The binder covers a patch of loops and short stretches of helix and strand on a bacterial thioredoxin-dependent peroxiredoxin, an enzyme that reduces peroxides. The patch is rich in arginine and lysine, with a glutamate-bearing helix along one side.

The target sequence is: MAQVQLKPGDQAPDFETLDENNQKVRLSDFRGKKVVLYFYPKDETRGCTVQACGFRDSYPQVQEKNAVVLGVSPDDAESHKAFKANHELPFPLLVDTDHAIHDLYGTWGERKRPDSDETFMGVLRSHFVIDEDGKVVDAKYRVAPEESPELSIGAL

The starting design is a 91-residue minibinder: SEEFFEFLRILRDYVKKEKDKAEAYLERVGYKDKEATERFIRLRALYRELDYILQNRDNIEQDDLDDLDNFEDLIDEFYDPAYEEYKRRNQ

Folding the sequences together gives this model.
């Protein structure tokens, strides 16, 4: 079965899930604003912390562009709440424990271990910049943690 | 393994040279060249990740190593010359 791979011009798939406070969030709630939607493997790992903190540190620039950031991982709301508090993240973290949203965006897939020939299934670290009408204007699959915030903001 | 980390040191050296070259170019022409700026950002990120792994090898977690797969296309650019250098050093 072919993997979903969004590109600029595509309509960003809508979804509904819970944030770190168990409050409902739909992507379509953000029409009228730009959205940086990013996917990361797991709360509190170094790479995921670097990515999240990069968005935190740049958040004034995000707000200046009439944008919001939404982070997505398979972790539950309790994990997200702690991660958000521990690093003072000013944006929602969304729950996707069954990979349903990952599947819509094509961000669950095969990864390679660099120190062996092993592969495993996991989150493809990604970000998507979505315009005020819900259309993708930038889609980057397999982004590194440090580069992701800078590249996202550059596409706003 | 020791062989893996030796290869990473060689790779870091090649990436640093390209990172410094990209930076020098952007300083001459200004950071208005979007493609060149994105390439520099990616090279800098790869260099810093390799440097972190090498400086912390005794405590490095698998998650940190696995993030190198985000750079597969960029690493492929340097793989052959780095591997030939690795082989030359280990004759």
């Amino acid at each position: 079965m072919a993997q979903v791979q969004l590109k600029p011009g595509d309509q960003a798939p809508d979804f509904e899930t819970l944030d770190e406070n168990n409050q409902k969030v739909r992507l379509s709630d953000f029409r009228g604003k730009k959205v940086v939607l990013y996917f990361y493997p797991k709360d509190e790992t170094r790479g995921c912390t670097v990515q999240a903190c990069g968005f935190r540190d740049s958040y004034p620039q995000v707000q200046e562009k009439n944008a919001v950031v939404l982070g997505v991982s398979p972790d539950d709301a309790e994990s997200h709440k702690a991660f958000k508090a521990n690093h003072e993240l000013p944006f929602p973290l969304l729950v996707d424990t069954d990979h349903a949203i990952h599947d819509l965006y094509g961000t669950w897939g095969e990864r390679k271990r660099p120190d062996s020939d092993e592969t495993f299934m996991g989150v493809l670290r990604s970000h998507f910049v979505i315009d005020e009408d819900g259309k993708v204007v930038d889609a980057k699959y397999r982004v590194a943690p440090e580069e992701s915030p800078e590249l996202s903001i550059g596409a706003l | 393994s020791e062989e893996f980390f030796e290869f990473l040191r060689i790779l870091r050296d090649y990436v640093k040279k390209e990172k410094d070259k990209a930076e020098a170019y952007l300083e001459r022409v200004g950071y208005k060249d979007k493609e060149a700026t994105e390439r520099f950002i990616r090279l800098r990120a790869l260099y810093r990740e390799l440097d972190y792994i090498l400086q912390n090898r005794d405590n490095i977690e698998q998650d940190d190593l696995d993030d190198l797969d985000n750079f597969e296309d960029l690493i492929d650019e340097f793989y052959d010359p780095a591997y030939e250098e690795y082989k030359r050093r280990n004759q």

Binder helix 2 lies against the target's acidic helix and reaches target R46, helix 3 runs across the basic region, and helix 1 touches the target loop containing P114 and D115. All structures here are modeled, so every effect on binding is a prediction rather than a measurement. Each candidate is made from, and compared with, the best design so far, called the working design.

The first candidate, I41->V, leaves predicted affinity about the same. In helix 2, I41 rests against target E147, E150 and L151. The shorter valine keeps the glutamate contacts but no longer reaches L151, and binder D69 loses its salt bridge to target R142. These losses appear tolerable, and the working design stays as it is.

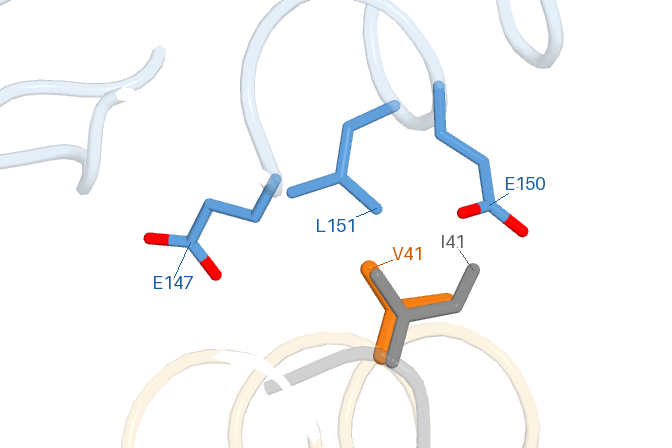
I41->V beside target E147, E150 and L151, with the old side chain gray, the new one orange and target residues blue. Only one of the repeated predictions is pictured each time, with dashes for its possible hydrogen bonds; the discussion ignores those that don't recur across predictions.

I41->R/D63->Q gives a large predicted loss. Before mutation, I41 lies on the acidic helix and D63, in helix 3, only grazes target T45. The candidate cannot be placed reliably on the target, so there are no new contacts to show which mutation is responsible.

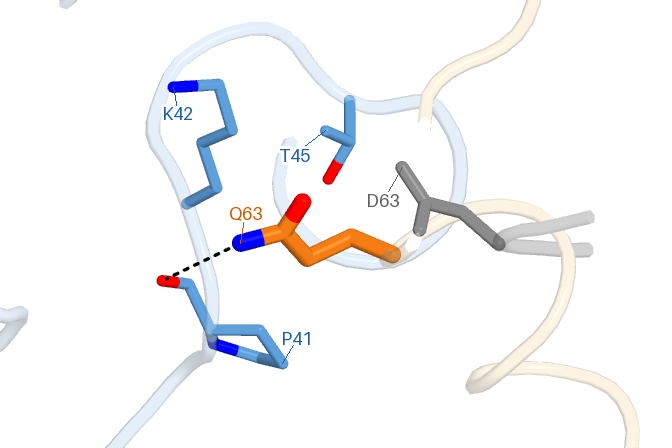
D63->Q near target P41, K42 and T45.

With R48->W, the calculation shows no real preference. The helix 2 arginine forms a salt bridge with target E146. Tryptophan still lies against E146 without the charge pairing, while binder A45 gains contact with target E147 and binder E49 comes close to the like-charged E146. These changes may offset one another, and R48 is retained.

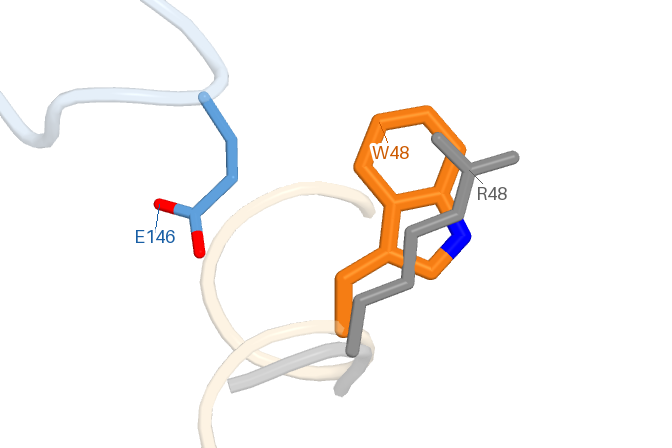
R48->W next to target E146.

Y52->Q/D69->R is predicted to bind much worse. Y52, in helix 2, normally leans on target R46, while D69, in helix 3, pairs with target R111 and R142 and hydrogen bonds to the K112 backbone. No dependable pose emerges for the candidate. Placing an arginine among arginines plausibly causes repulsion, though losing the aromatic ring may also matter.

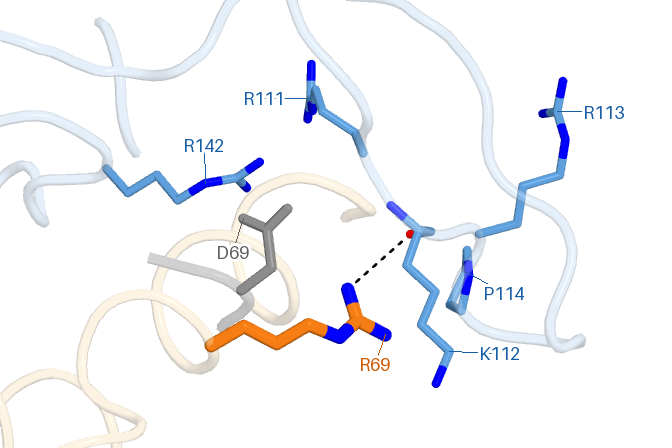
D69->R among target R111, K112, R113, P114 and R142.

The calculation strongly disfavors A45->R/D63->T. A45, in helix 2, barely reaches target E146 and E147, and D63 is similarly marginal at target T45. Arginine might seem suited to the nearby glutamates, but the binder's placement becomes uncertain. Crowding by the long side chain is one possibility, which cannot be separated from the effect of D63->T.

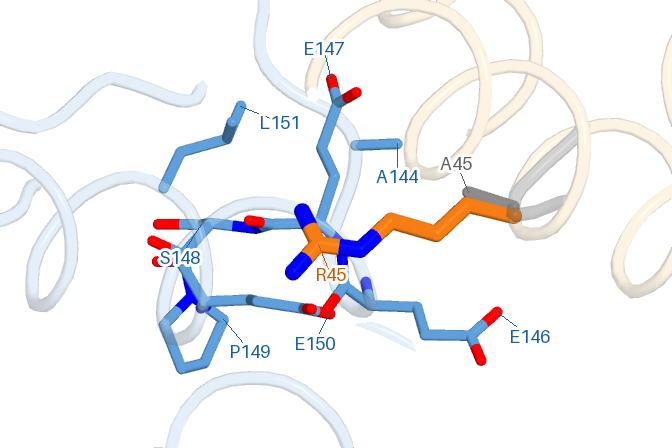
A45->R laid onto the working design's pose, beside target residues A144 through L151.

For I41->V/L65->F, predicted affinity is much lower. L65, in helix 3, only brushes target P114 and D115, and the candidate has no trustworthy bound arrangement. Because I41->V alone is neutral, suspicion falls on the phenylalanine, alone or in combination. Its ring may be too bulky beside that loop.

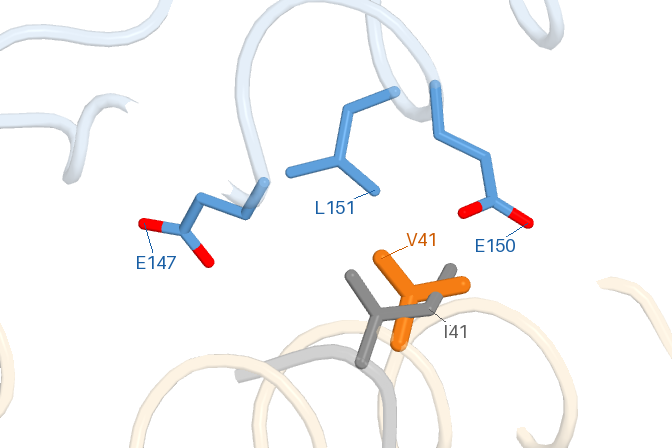
I41->V with target E147, E150 and L151.

D64->T/N70->D, both in helix 3, brings a large predicted gain. N70 contacts target R142, V143 and A144, with a hydrogen bond to the V143 backbone. Aspartate gives up that bond and the R142 contact but forms a salt bridge with target R125, while T64 touches target R46 less than D64 does. Elsewhere, binder D67 pairs with target R111, binder E72 pairs with target R142, and binder R42 hydrogen bonds to the R142 backbone. Adding negative charge without adding bulk plausibly suits this basic region, although neither mutation is tested alone. Both enter the working design.

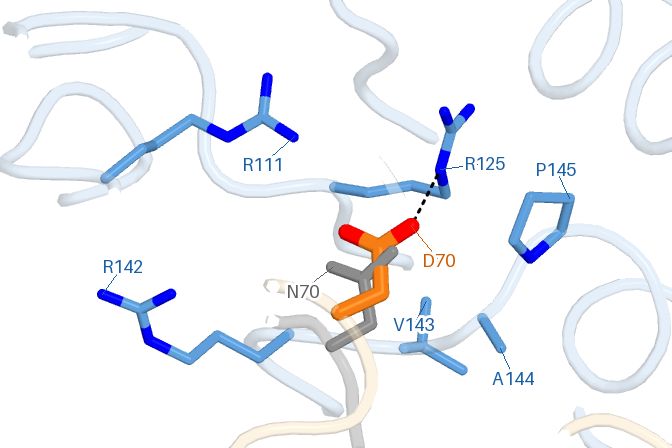
N70->D amid target R111, R125 and R142 through P145.

F4->L/E49->R is predicted to bind worse. In helix 1, leucine largely loses the packing of F4 on target P114 and D115. In helix 2, E49 pairs with target R46, whereas R49 puts a positive charge beside it and pairs with target E146, which loses its bridge to binder R48. Either change could outweigh a new hydrogen bond from binder Y52 to target R46.

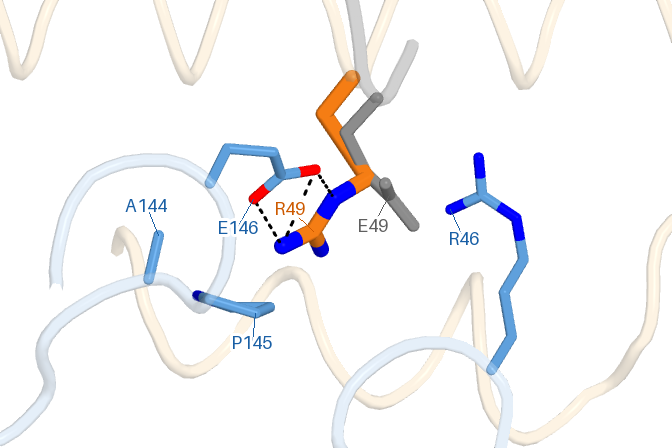
E49->R near target R46, A144, P145 and E146.

Predicted affinity is higher with R9->E/F78->L. Neither position 9 in helix 1 nor position 78 in helix 3 has a consistent target contact before or after, so the contacts do not explain the result. Both mutations are carried forward.

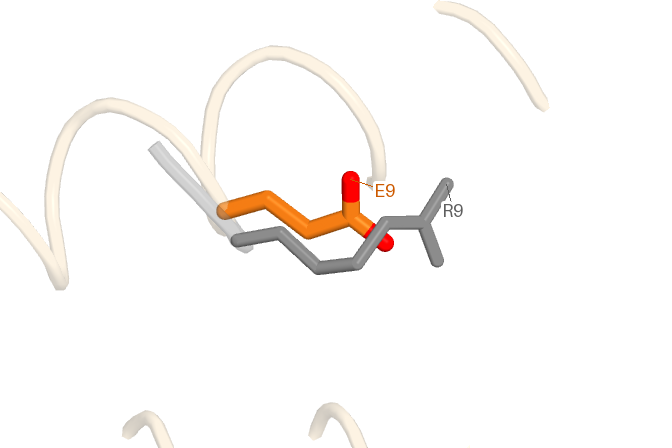
R9->E, with no target residue close enough to be drawn.

L68->S/D69->T is strongly disfavored by the calculation. In helix 3, it removes the leucine that sits on target P114 and the carboxylate that engages target R111 and R142. The resulting complex is too uncertain to interpret, but small neutral polar residues probably replace neither the packing nor the charge.

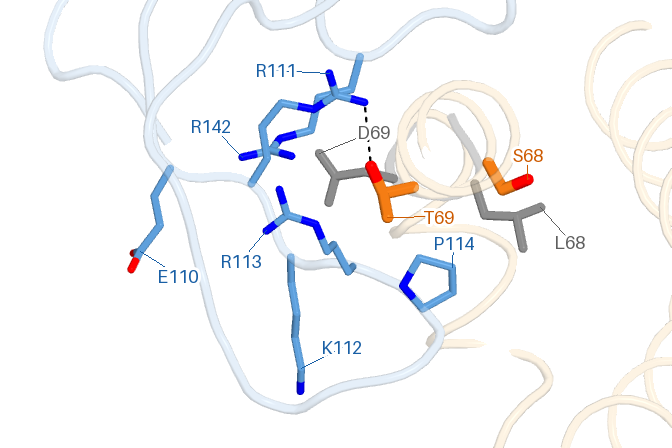
L68->S/D69->T beside target E110 through P114 and R142.

F71->Y/E72->D makes little difference to predicted binding. Either aromatic ring in helix 3 rests on target A144. The shorter acid keeps the salt bridge to target R142 but loses the one to K112, and binder D70 slips off target A144. These conservative substitutions seem tolerated, but they are not adopted.

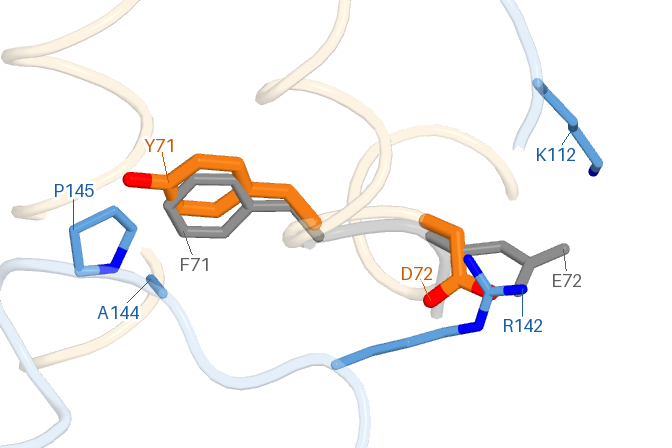
F71->Y/E72->D with target K112, R142, A144 and P145.

D69->E/D70->E produces a large predicted loss. E69 retains the aspartate's partners, but E70 leaves target R125 for R111. The salt bridges from binder D67 to target R111 and binder E72 to target R142 disappear, as does the backbone hydrogen bond made by binder R42. Since charge is unchanged, side-chain length appears to matter in this network.

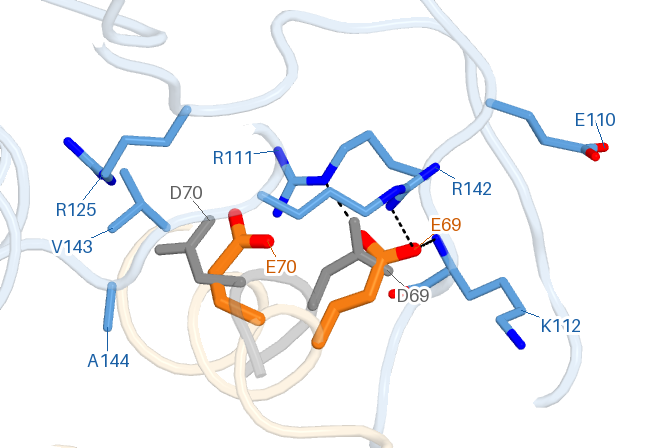
D69->E/D70->E among target R111, K112, R125 and R142 through A144.

With D70->N/E72->T, predicted affinity is lower. Asparagine gives up the salt bridge to target R125, and threonine keeps no stable contact where E72 pairs with target K112 and R142. Binder R42 also loses its backbone hydrogen bond. Removing acids from this basic surface is the likely cost, though the share of each is unknown.

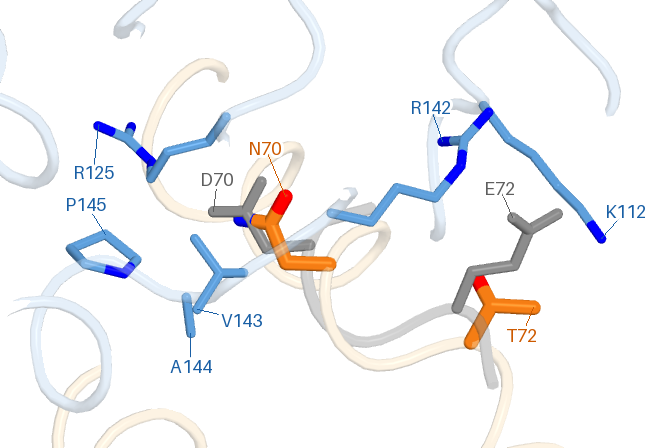
D70->N/E72->T near target K112, R125 and R142 through P145.

Q62->E/D70->N is predicted to bind far worse. In helix 3, position 62 trades a hydrogen bond to target D115 for a salt bridge with target R113. N70 again lacks the bridge to target R125, and the backbone bond from binder R42 is again missing. The recurring pattern supports aspartate at position 70 without isolating it, and the contacts do not explain why this loss is larger.

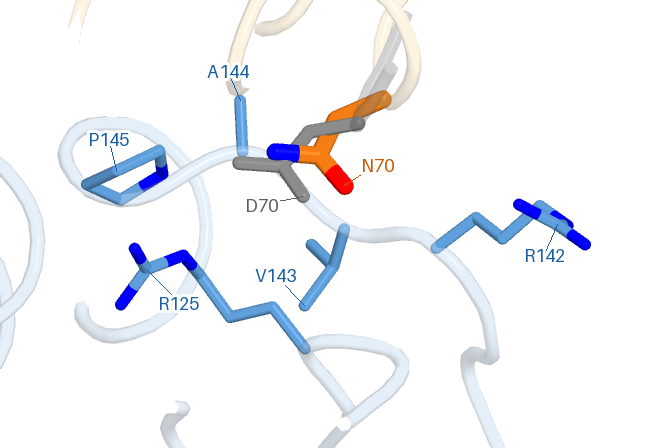
D70->N beside target R125 and R142 through P145.

A large predicted loss follows R42->Y/D69->W. In helix 2, tyrosine lies against target V143, A144 and L151, but lacks the arginine's bonds to target E147 and the R142 backbone. Tryptophan contacts target R111, K112 and R142 without the aspartate's salt bridges or hydrogen bond. Aromatic packing apparently cannot stand in for these polar interactions taken together.

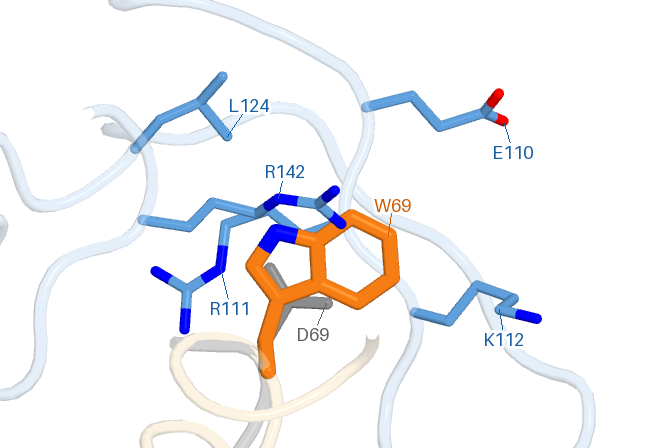
D69->W among target E110, R111, K112, L124 and R142.

A45->I is favored by the calculation. In the working design, alanine contacts target E146, while isoleucine spreads across A144, E146 and E147. Binder D69 adds a backbone hydrogen bond with target R142, although binder I41 loses packing on target E147 and E150 and binder E38 loses a bridge to target K140. The branched side chain probably fills space against A144 and the nonpolar stems of the glutamates. It joins the working design.

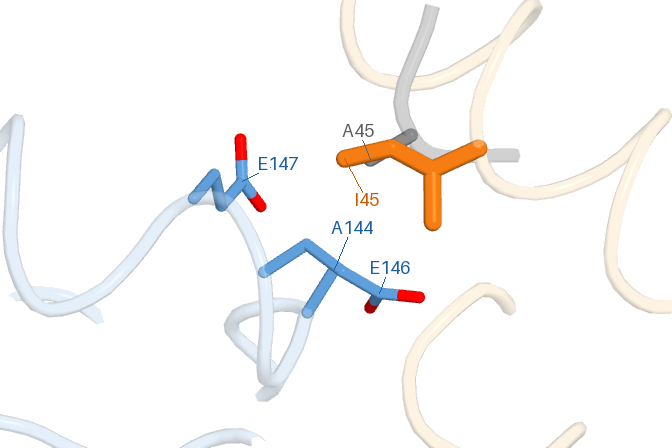
A45->I against target A144, E146 and E147.

D67->K/E72->R has much lower predicted affinity. In helix 3, D67 pairs with target R111 and R125, whereas lysine finds target E146 but also approaches R46. R72 puts positive charge beside target R142, formerly a salt-bridge partner, and binder D63 and D69 each lose a polar contact. The charge reversals probably disrupt the match to the basic surface.

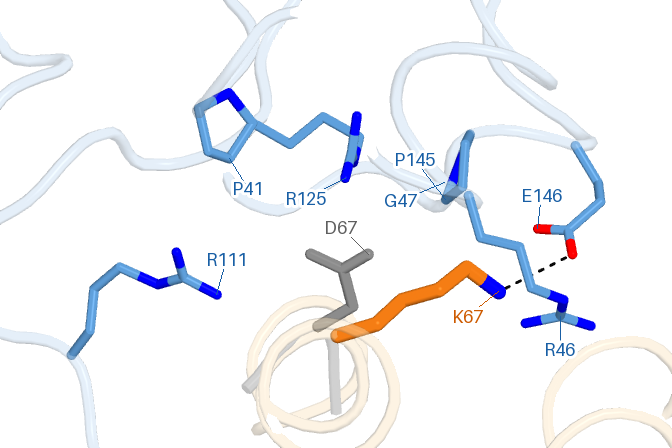
D67->K near target R46, G47, R111, R125, P145 and E146.

The best design overall carries R9->E/A45->I/D64->T/N70->D/F78->L. It is predicted to bind far better than the start, and its interface is modeled with confidence.

Its sequence is: SEEFFEFLEILRDYVKKEKDKAEAYLERVGYKDKEATERFIRLRILYRELDYILQNRDNIEQDTLDDLDDFEDLIDELYDPAYEEYKRRNQ

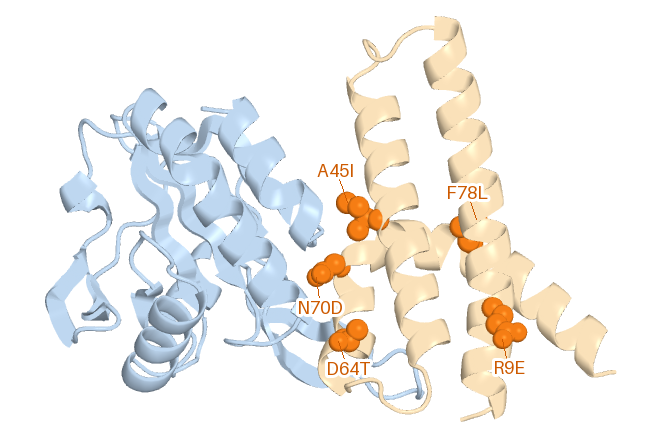
The final complex, with the target pale blue, the binder pale orange and side chains that differ from the start as orange spheres.

Against this target, the predictions favor an acidic face on binder helix 3: D66 toward target R113, D67 toward R111 and R125, D69 toward R111 and R142, and D70 toward R125. Short aspartates are preferred at the 69 and 70 pair, while position 72 appears to accept either acid beside target R142. Helix 2 contributes a medium-sized hydrophobic residue at 45, the only predicted gain traced to a single mutation, flanked by R42 toward target E147 and E49 toward target R46. Hydrophobic and aromatic residues complete the interface, with binder F4 and L68 on target P114, Y52 on target R46 and F71 on target A144. Binder positions 41 and 48 allow some variation.

The predictions disfavor reversing, neutralizing or lengthening the central acids, and exchanging salt bridges at 42 and 69 for aromatic bulk. They also disfavor candidates with arginine at 41, 45 or 49, or phenylalanine at 65. Because these losses all come from paired mutations, the cautions are less certain for any single position.